Biochemist: The target is pyrimidine/purine nucleoside phosphorylase: MSTQFDQVSVIKKANIYFDGKCVSHSVLFADGTKKTIGVIFPSTLKFNTGAAEIMELNAGKCRIRLAGATDWETYEGGQQFNVPANSSFDIETIDTLDYVCHFV

The starting design is an 89-residue minibinder: NNLSAEKPLSAAEIRAQFENFEEWVREYVEAAPRMSAQEKENQEEFIRDYMASFRKGIAVNSPARKRLKRRLLRRMRRQYRRAVKRVHQ

Co-folded model of the target and the binder:
Amino acid sequence: MSTQFDQVSVIKKANIYFDGKCVSHSVLFADGTKKTIGVIFPSTLKFNTGAAEIMELNAGKCRIRLAGATDWETYEGGQQFNVPANSSFDIETIDTLDYVCHFV
Amino acid sequence: NNLSAEKPLSAAEIRAQFENFEEWVREYVEAAPRMSAQEKENQEEFIRDYMASFRKGIAVNSPARKRLKRRLLRRMRRQYRRAVKRVHQ
Repeated sequence: MSTQFDQVSVIKKANIYFDGKCVSHSVLFADGTKKTIGVIFPSTLKFNTGAAEIMELNAGKCRIRLAGATDWETYEGGQQFNVPANSSFDIETIDTLDYVCHFV
Repeated sequence: NNLSAEKPLSAAEIRAQFENFEEWVREYVEAAPRMSAQEKENQEEFIRDYMASFRKGIAVNSPARKRLKRRLLRRMRRQYRRAVKRVHQ
């Protein structure tokens, strides 16, 4: 995996969630795709999704429970997980997450 | 796996997406008094993205499914407009 994005536009306005427990910025690529990069601090949160997502974790540790699931799945830096479109997931962040969100 | 062969959503699955939307809007209205203006704007953008995804991202499988989606989307838009008015007075 590349460690940097080159020749992108970064939207200056931050995306703020849950009283600052999650903060990200949108990144626009020349081909029109958008991703977000951000951090999630230790917390237990519920996120809702529009488009399906791939959450790529650069660092940290968390547990994820997708809508409809009964069990939590553990992820760490170096791993990724998928979230369906028009759905939700619960996330318990144990160590601050550093992530890229890809929209599918 | 071939993504182009994804299974179409059932009516029940489409309704579940609508119910998730209703819960989210309800949660937003309840939490909004404690949010900054920037966080409210972010939340509203994300809710609009959800509606856009609902409109586009479901595999089309029948005229009945299309009609169901359109009816639920109109209800989403109405509920969203009411919620935004309530949050901003």

Where do they meet?

Structural biologist: Along target strands and loops. The binder's first helix faces target Lys46, Asn48 and Asn86. Its second runs from the target's Lys13–Asp19 stretch across to Thr49, Gly50 and Asn86. Structures and binding changes alike are computed predictions, not measurements.

Biochemist: How does the binder variant with Gln17→Met and Tyr50→Phe stack up against the start?

Structural biologist: Far behind in predicted binding. Gln17, in the first helix, rests against target Asn86. Tyr50, in the second, touches target Thr49, Gly50 and Asn86, and its hydroxyl hydrogen-bonds to Asn86's backbone. Both substitutions remove polar groups, and the variant has no reliable placement, so either could be responsible. The start remains the current lead.

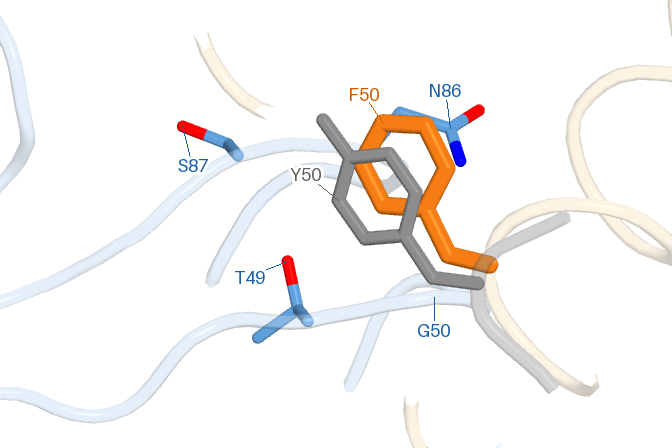
Tyr50→Phe beside target Thr49, Gly50 and Asn86, with the old side chain gray, the new orange and target residues blue. In every panel, a dashed line is a polar contact in that particular model; the discussion ignores those that don't recur across predictions.

Biochemist: Does Glu39→Leu with Tyr50→Thr improve complementarity?

Structural biologist: No, modelled binding worsens sharply. Glu39, in the second helix, touches target Ile16 and hydrogen-bonds to the backbone of Phe18 and Asp19. Leucine removes a negative charge near Asp19 but cannot make those bonds, while threonine lacks tyrosine's reach. I can't separate their effects.

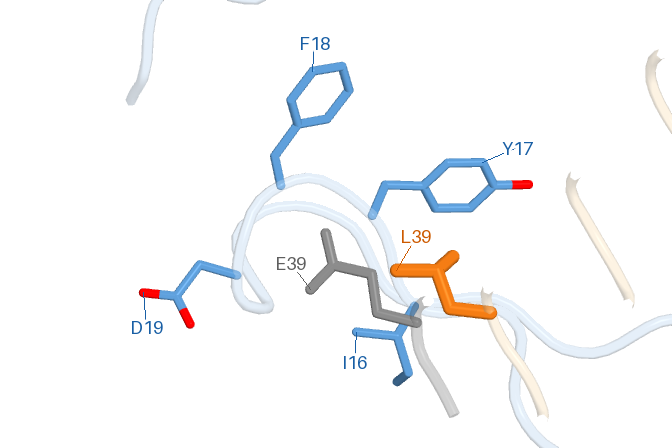
Glu39→Leu, overlaid on the earlier pose, near target Ile16, Phe18 and Asp19.

Biochemist: Is Tyr50→Leu alone expected to increase affinity?

Structural biologist: No, a large decrease is expected, with no dependable bound arrangement. Leucine is hydrophobic but has neither ring nor hydroxyl, suggesting that greasy bulk alone doesn't satisfy the target around Gly50 and Asn86.

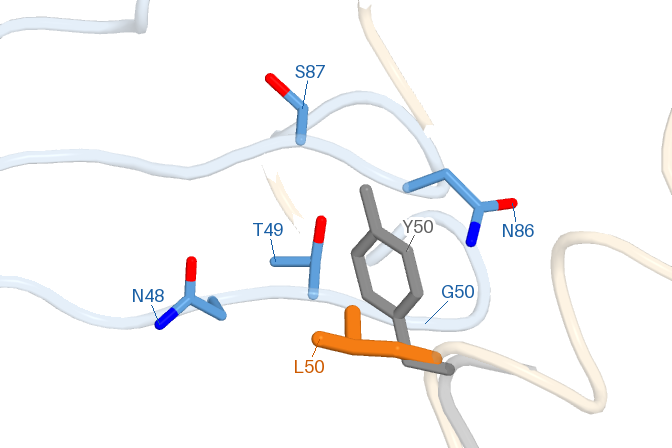
Tyr50→Leu, overlaid on the earlier pose, near target Thr49, Gly50 and Asn86.

Biochemist: Should I worry about Glu39→Trp with Tyr50→His?

Structural biologist: Yes, binding is predicted to worsen greatly. Tryptophan cannot accept hydrogen bonds from the target backbone as glutamate can, and histidine, though aromatic and polar, is shorter than tyrosine. Either might unseat the second helix.

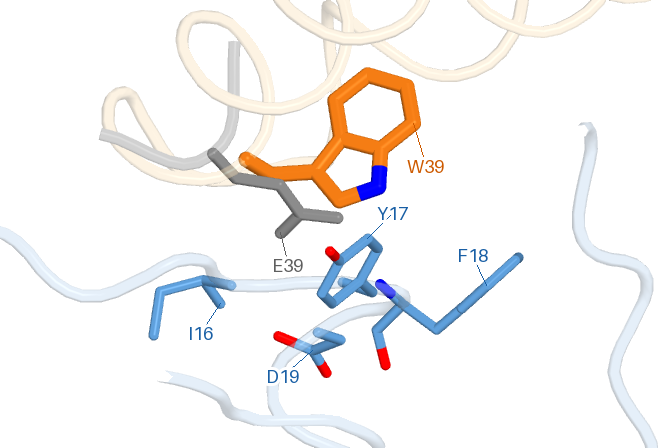
Glu39→Trp, overlaid on the earlier pose, near target Ile16, Phe18 and Asp19.

Biochemist: Assess whether Glu27→Trp with Asn42→Gly damages binding.

Structural biologist: It does; predicted binding suffers badly. Glu27, in the first helix, forms a salt bridge with target Lys46. Asn42, in the second, lies against target Asn15 and hydrogen-bonds to Ile16's backbone. Neither replacement preserves that chemistry, and glycine may also loosen the helix.

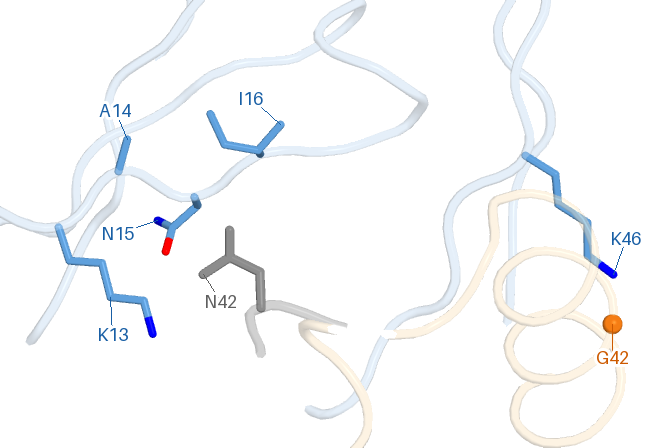
Asn42→Gly, overlaid on the earlier pose, near target Asn15 and Ile16.

Biochemist: How would you describe the impact of Trp24→Phe?

Structural biologist: Strongly negative, the prediction says. Trp24, in the first helix, leans on target Asn48. With phenylalanine the binder finds no convincing position, perhaps because the smaller ring covers too little of that strand.

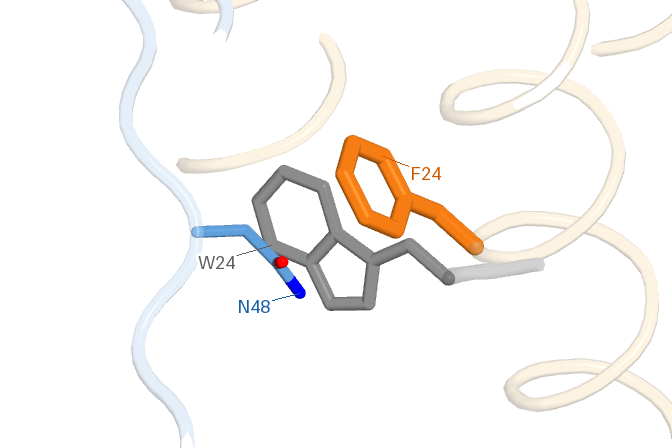
Trp24→Phe beside target Asn48.

Biochemist: How does Glu23→Asp with Tyr50→Ile compare with the current lead?

Structural biologist: It is predicted to fall far behind. Glu23, in the first helix, also pairs with target Lys46; aspartate keeps the charge but may not reach. Isoleucine removes Tyr50's ring and hydroxyl, as leucine does, which might alone explain the drop.

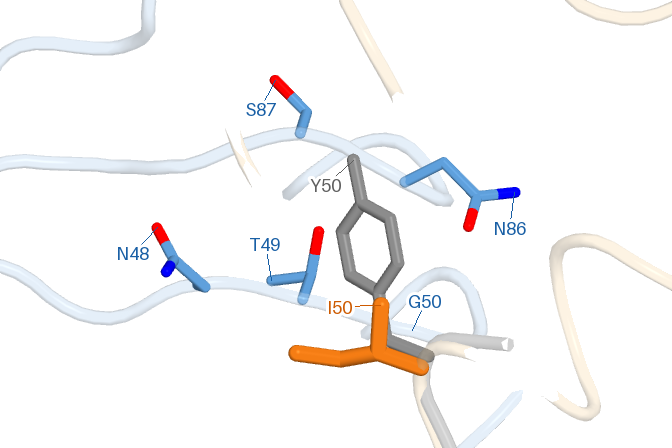
Tyr50→Ile beside target Thr49, Gly50 and Asn86.

Biochemist: Does Asp49→Phe with Ser53→Thr improve the fit?

Structural biologist: No, computed binding is much worse. Both sit in the second helix, where Asp49 only grazes target Gly50, while Ser53 hydrogen-bonds to Gly50's backbone and to Asn86. Added bulk might crowd those loops, but there is no trustworthy pose to confirm it.

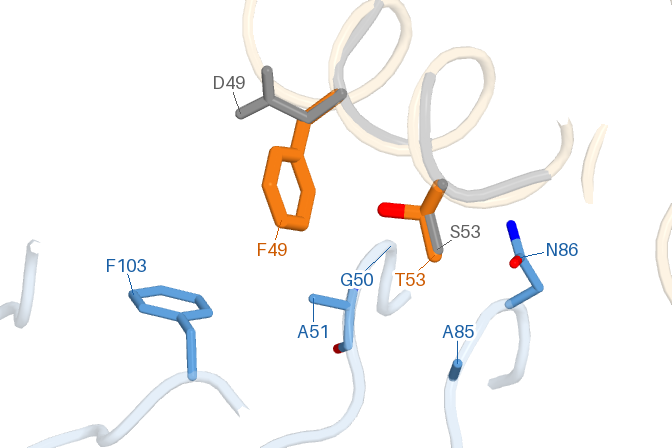
Ser53→Thr and Asp49→Phe, overlaid on the earlier pose, near target Gly50, Ala51 and Asn86.

Biochemist: Is Phe46→Gln expected to raise affinity?

Structural biologist: Yes, a large increase is expected. Phe46, in the second helix, lies against target Asn15 and Tyr17. Glutamine keeps the Tyr17 contact and adds a hydrogen bond to it, so a polar amide seems to suit this spot. Binder Leu3 also meets target Asn82. This variant becomes the current lead.

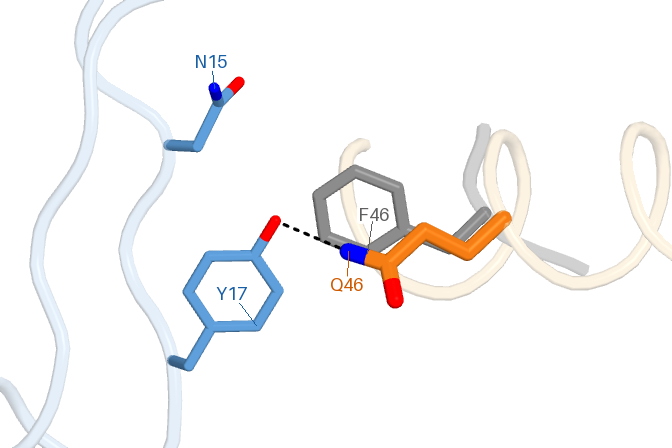
Phe46→Gln beside target Asn15 and Tyr17.

Biochemist: Should I be concerned about adding Asp49→Lys and Tyr50→Leu?

Structural biologist: Yes, predicted binding falls steeply. Lysine reverses a charge at the interface's edge, near target Gly50, and leucine again replaces the tyrosine facing Asn86. Leucine's earlier result makes it the likelier cause, though lysine's share is unknown.

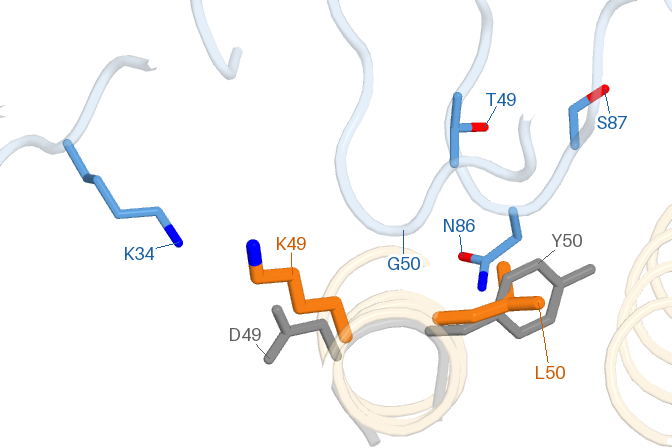
Tyr50→Leu and Asp49→Lys, overlaid on the earlier pose, near target Lys34, Gly50 and Asn86.

Biochemist: Does Gln46→Ile damage binding?

Structural biologist: It does, severely, in the prediction, and the binder's placement becomes uncertain. Isoleucine's branched side chain cannot hydrogen-bond to target Tyr17. With phenylalanine also trailing glutamine, I infer a preference for a flexible, polar residue here.

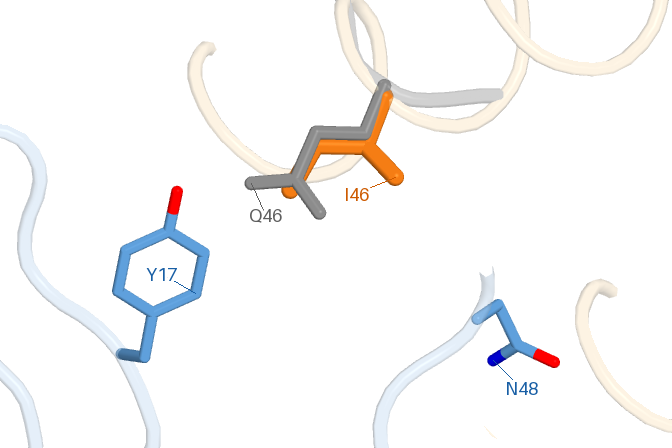
Gln46→Ile, overlaid on the earlier pose, near target Tyr17 and Asn48.

Biochemist: What is the impact of Ser53→Gln?

Structural biologist: Most likely negligible for predicted binding. Glutamine trades serine's hydrogen bonds for packing against target Gly50, Ala51 and Asn86. Meanwhile binder Leu3 leaves target Asn82, and binder Tyr50 leaves Gly50. Gains and losses may cancel; the current lead keeps serine.

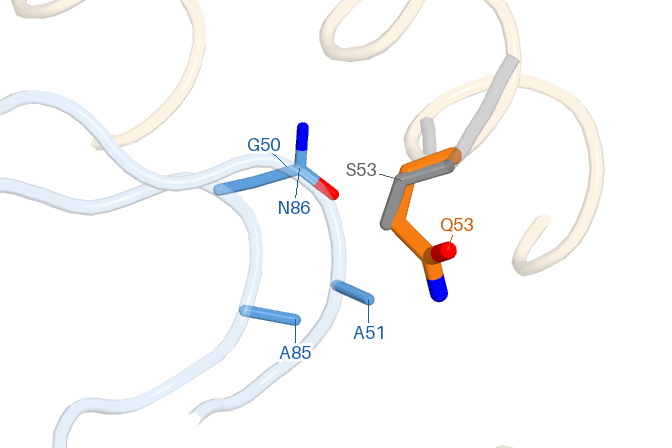
Ser53→Gln beside target Gly50, Ala51 and Asn86.

Biochemist: How does Gln17→Ile with Asn20→Trp stack up?

Structural biologist: Far behind the current lead, as modelled. Asn20, in the first helix, hydrogen-bonds to target Asn48 and Ser88, and Gln17 touches target Asn86. Tryptophan may be too large, or isoleucine poorly shaped; without a credible pose, I can't say which.

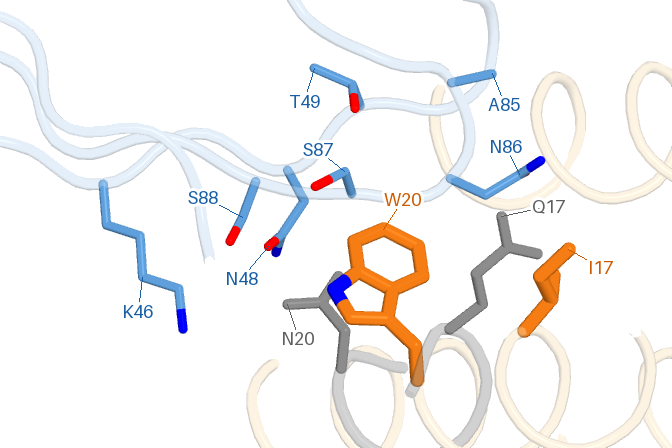
Asn20→Trp and Gln17→Ile beside target Asn48, Asn86 and Ser88.

Biochemist: Does Asn20→Leu with Asn61→Gln improve complementarity?

Structural biologist: Yes, predicted binding improves. Leu20 gives up asparagine's hydrogen bonds and settles against target Ser87. Binder Asn42 gains a hydrogen bond to target Asn15, while binder Glu23 loses its salt bridge, Gln38 its contact with target Lys13, and Gln46 its hydrogen bond to target Tyr17. That mixed exchange doesn't readily explain the gain. Loop position 61 makes no lasting contact either way, but neither substitution appears alone. Both enter the current lead.

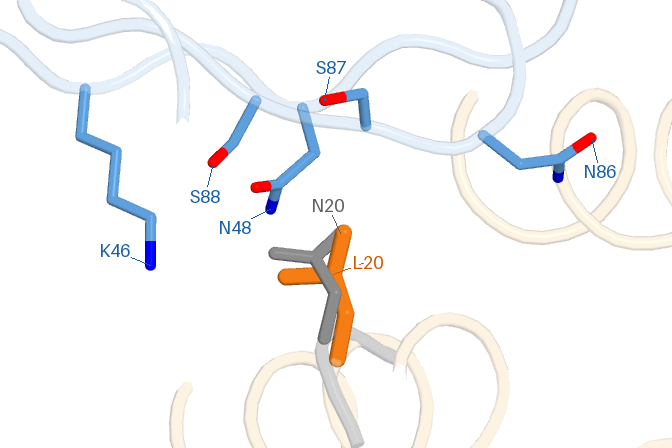
Asn20→Leu beside target Asn48, Ser87 and Ser88.

Biochemist: Is Gln17→Met alone expected to increase affinity?

Structural biologist: No, essentially no change is expected. Methionine is similar in length and rests against target Asn86 as glutamine does, which apparently suffices in this setting. Gln17 stays.

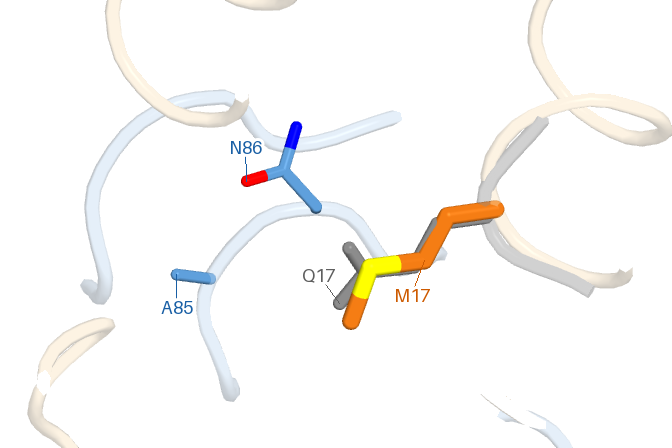
Gln17→Met beside target Ala85 and Asn86.

Biochemist: Should I worry about Glu6→Tyr?

Structural biologist: No, it is predicted to enhance binding. Glu6, in a loop near the binder's N-terminus, has no consistent partner, whereas tyrosine lies against target Ala85, plausibly covering its methyl group. Binder Ala5 now touches target Val104, and binder Gln17 gains a hydrogen bond to Asn86's backbone. This becomes the current lead.

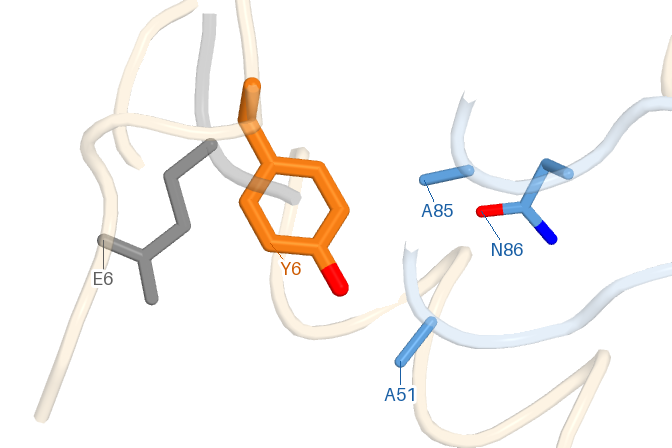
Glu6→Tyr beside target Ala51, Ala85 and Asn86.

Biochemist: Assess whether Gln17→Met damages binding in this background.

Structural biologist: It does; modelled binding suffers. Methionine still touches target Asn86 but cannot keep glutamine's new hydrogen bond to its backbone. That probably explains why a previously neutral substitution now has a cost, and Gln17 stays.

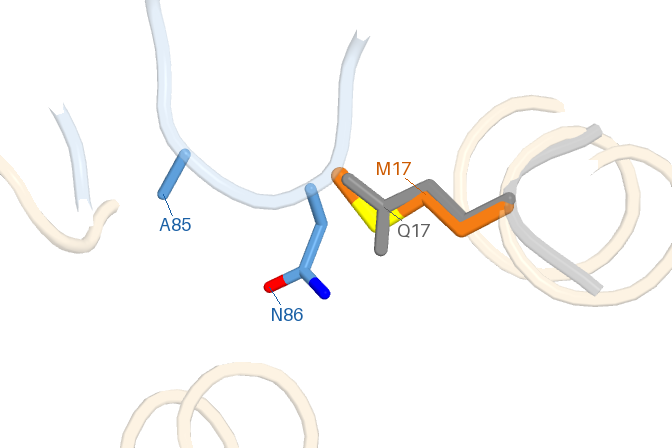
Gln17→Met near target Ala85 and Asn86.

Biochemist: Which design ranks highest overall?

Structural biologist: The one carrying Glu6→Tyr, Asn20→Leu, Phe46→Gln and Asn61→Gln. It has a confidently modelled interface and is predicted to bind far better than the start: NNLSAYKPLSAAEIRAQFELFEEWVREYVEAAPRMSAQEKENQEEQIRDYMASFRKGIAVQSPARKRLKRRLLRRMRRQYRRAVKRVHQ

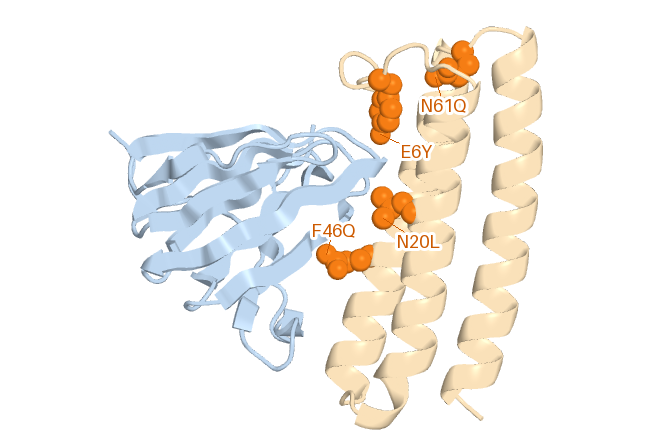
The final complex, with the target pale blue, the binder pale orange and side chains that differ from the start as orange spheres.

Biochemist: So what does this target want from a binder?

Structural biologist: The predictions favor surrounding target Asn86 with hydrogen bonds, from the binder's Gln17 and Ser53 side chains and the backbone of Tyr50 and Phe54. They favor large aromatics too: tryptophan at 24 against target Asn48, tyrosine at 50 against Thr49 and Asn86, and tyrosine at 6 against Ala85. Medium-sized, hydrophobic leucine fits at 20, beside target Asn48 and Ser87.

Along the target's Lys13–Asp19 stretch, the favored face is polar. Binder Gln38, Glu39 and Asn42 hydrogen-bond to the target backbone, binder Glu41 pairs with Lys13, and binder Gln46 rests on Tyr17. The side-chain hydrogen bonds seen earlier from Gln46 and Tyr50 are absent from the final model, so shape may matter as well.

The predictions argue against phenylalanine or isoleucine at 46, shrinking Trp24, replacing Tyr50, or removing Gln17's amide once it bonds to the target. Position 53 tolerates glutamine. Substitutions at 23, 27, 39, 42 and 49 appear only in pairs that fare poorly, so the individual needs of those positions remain uncertain.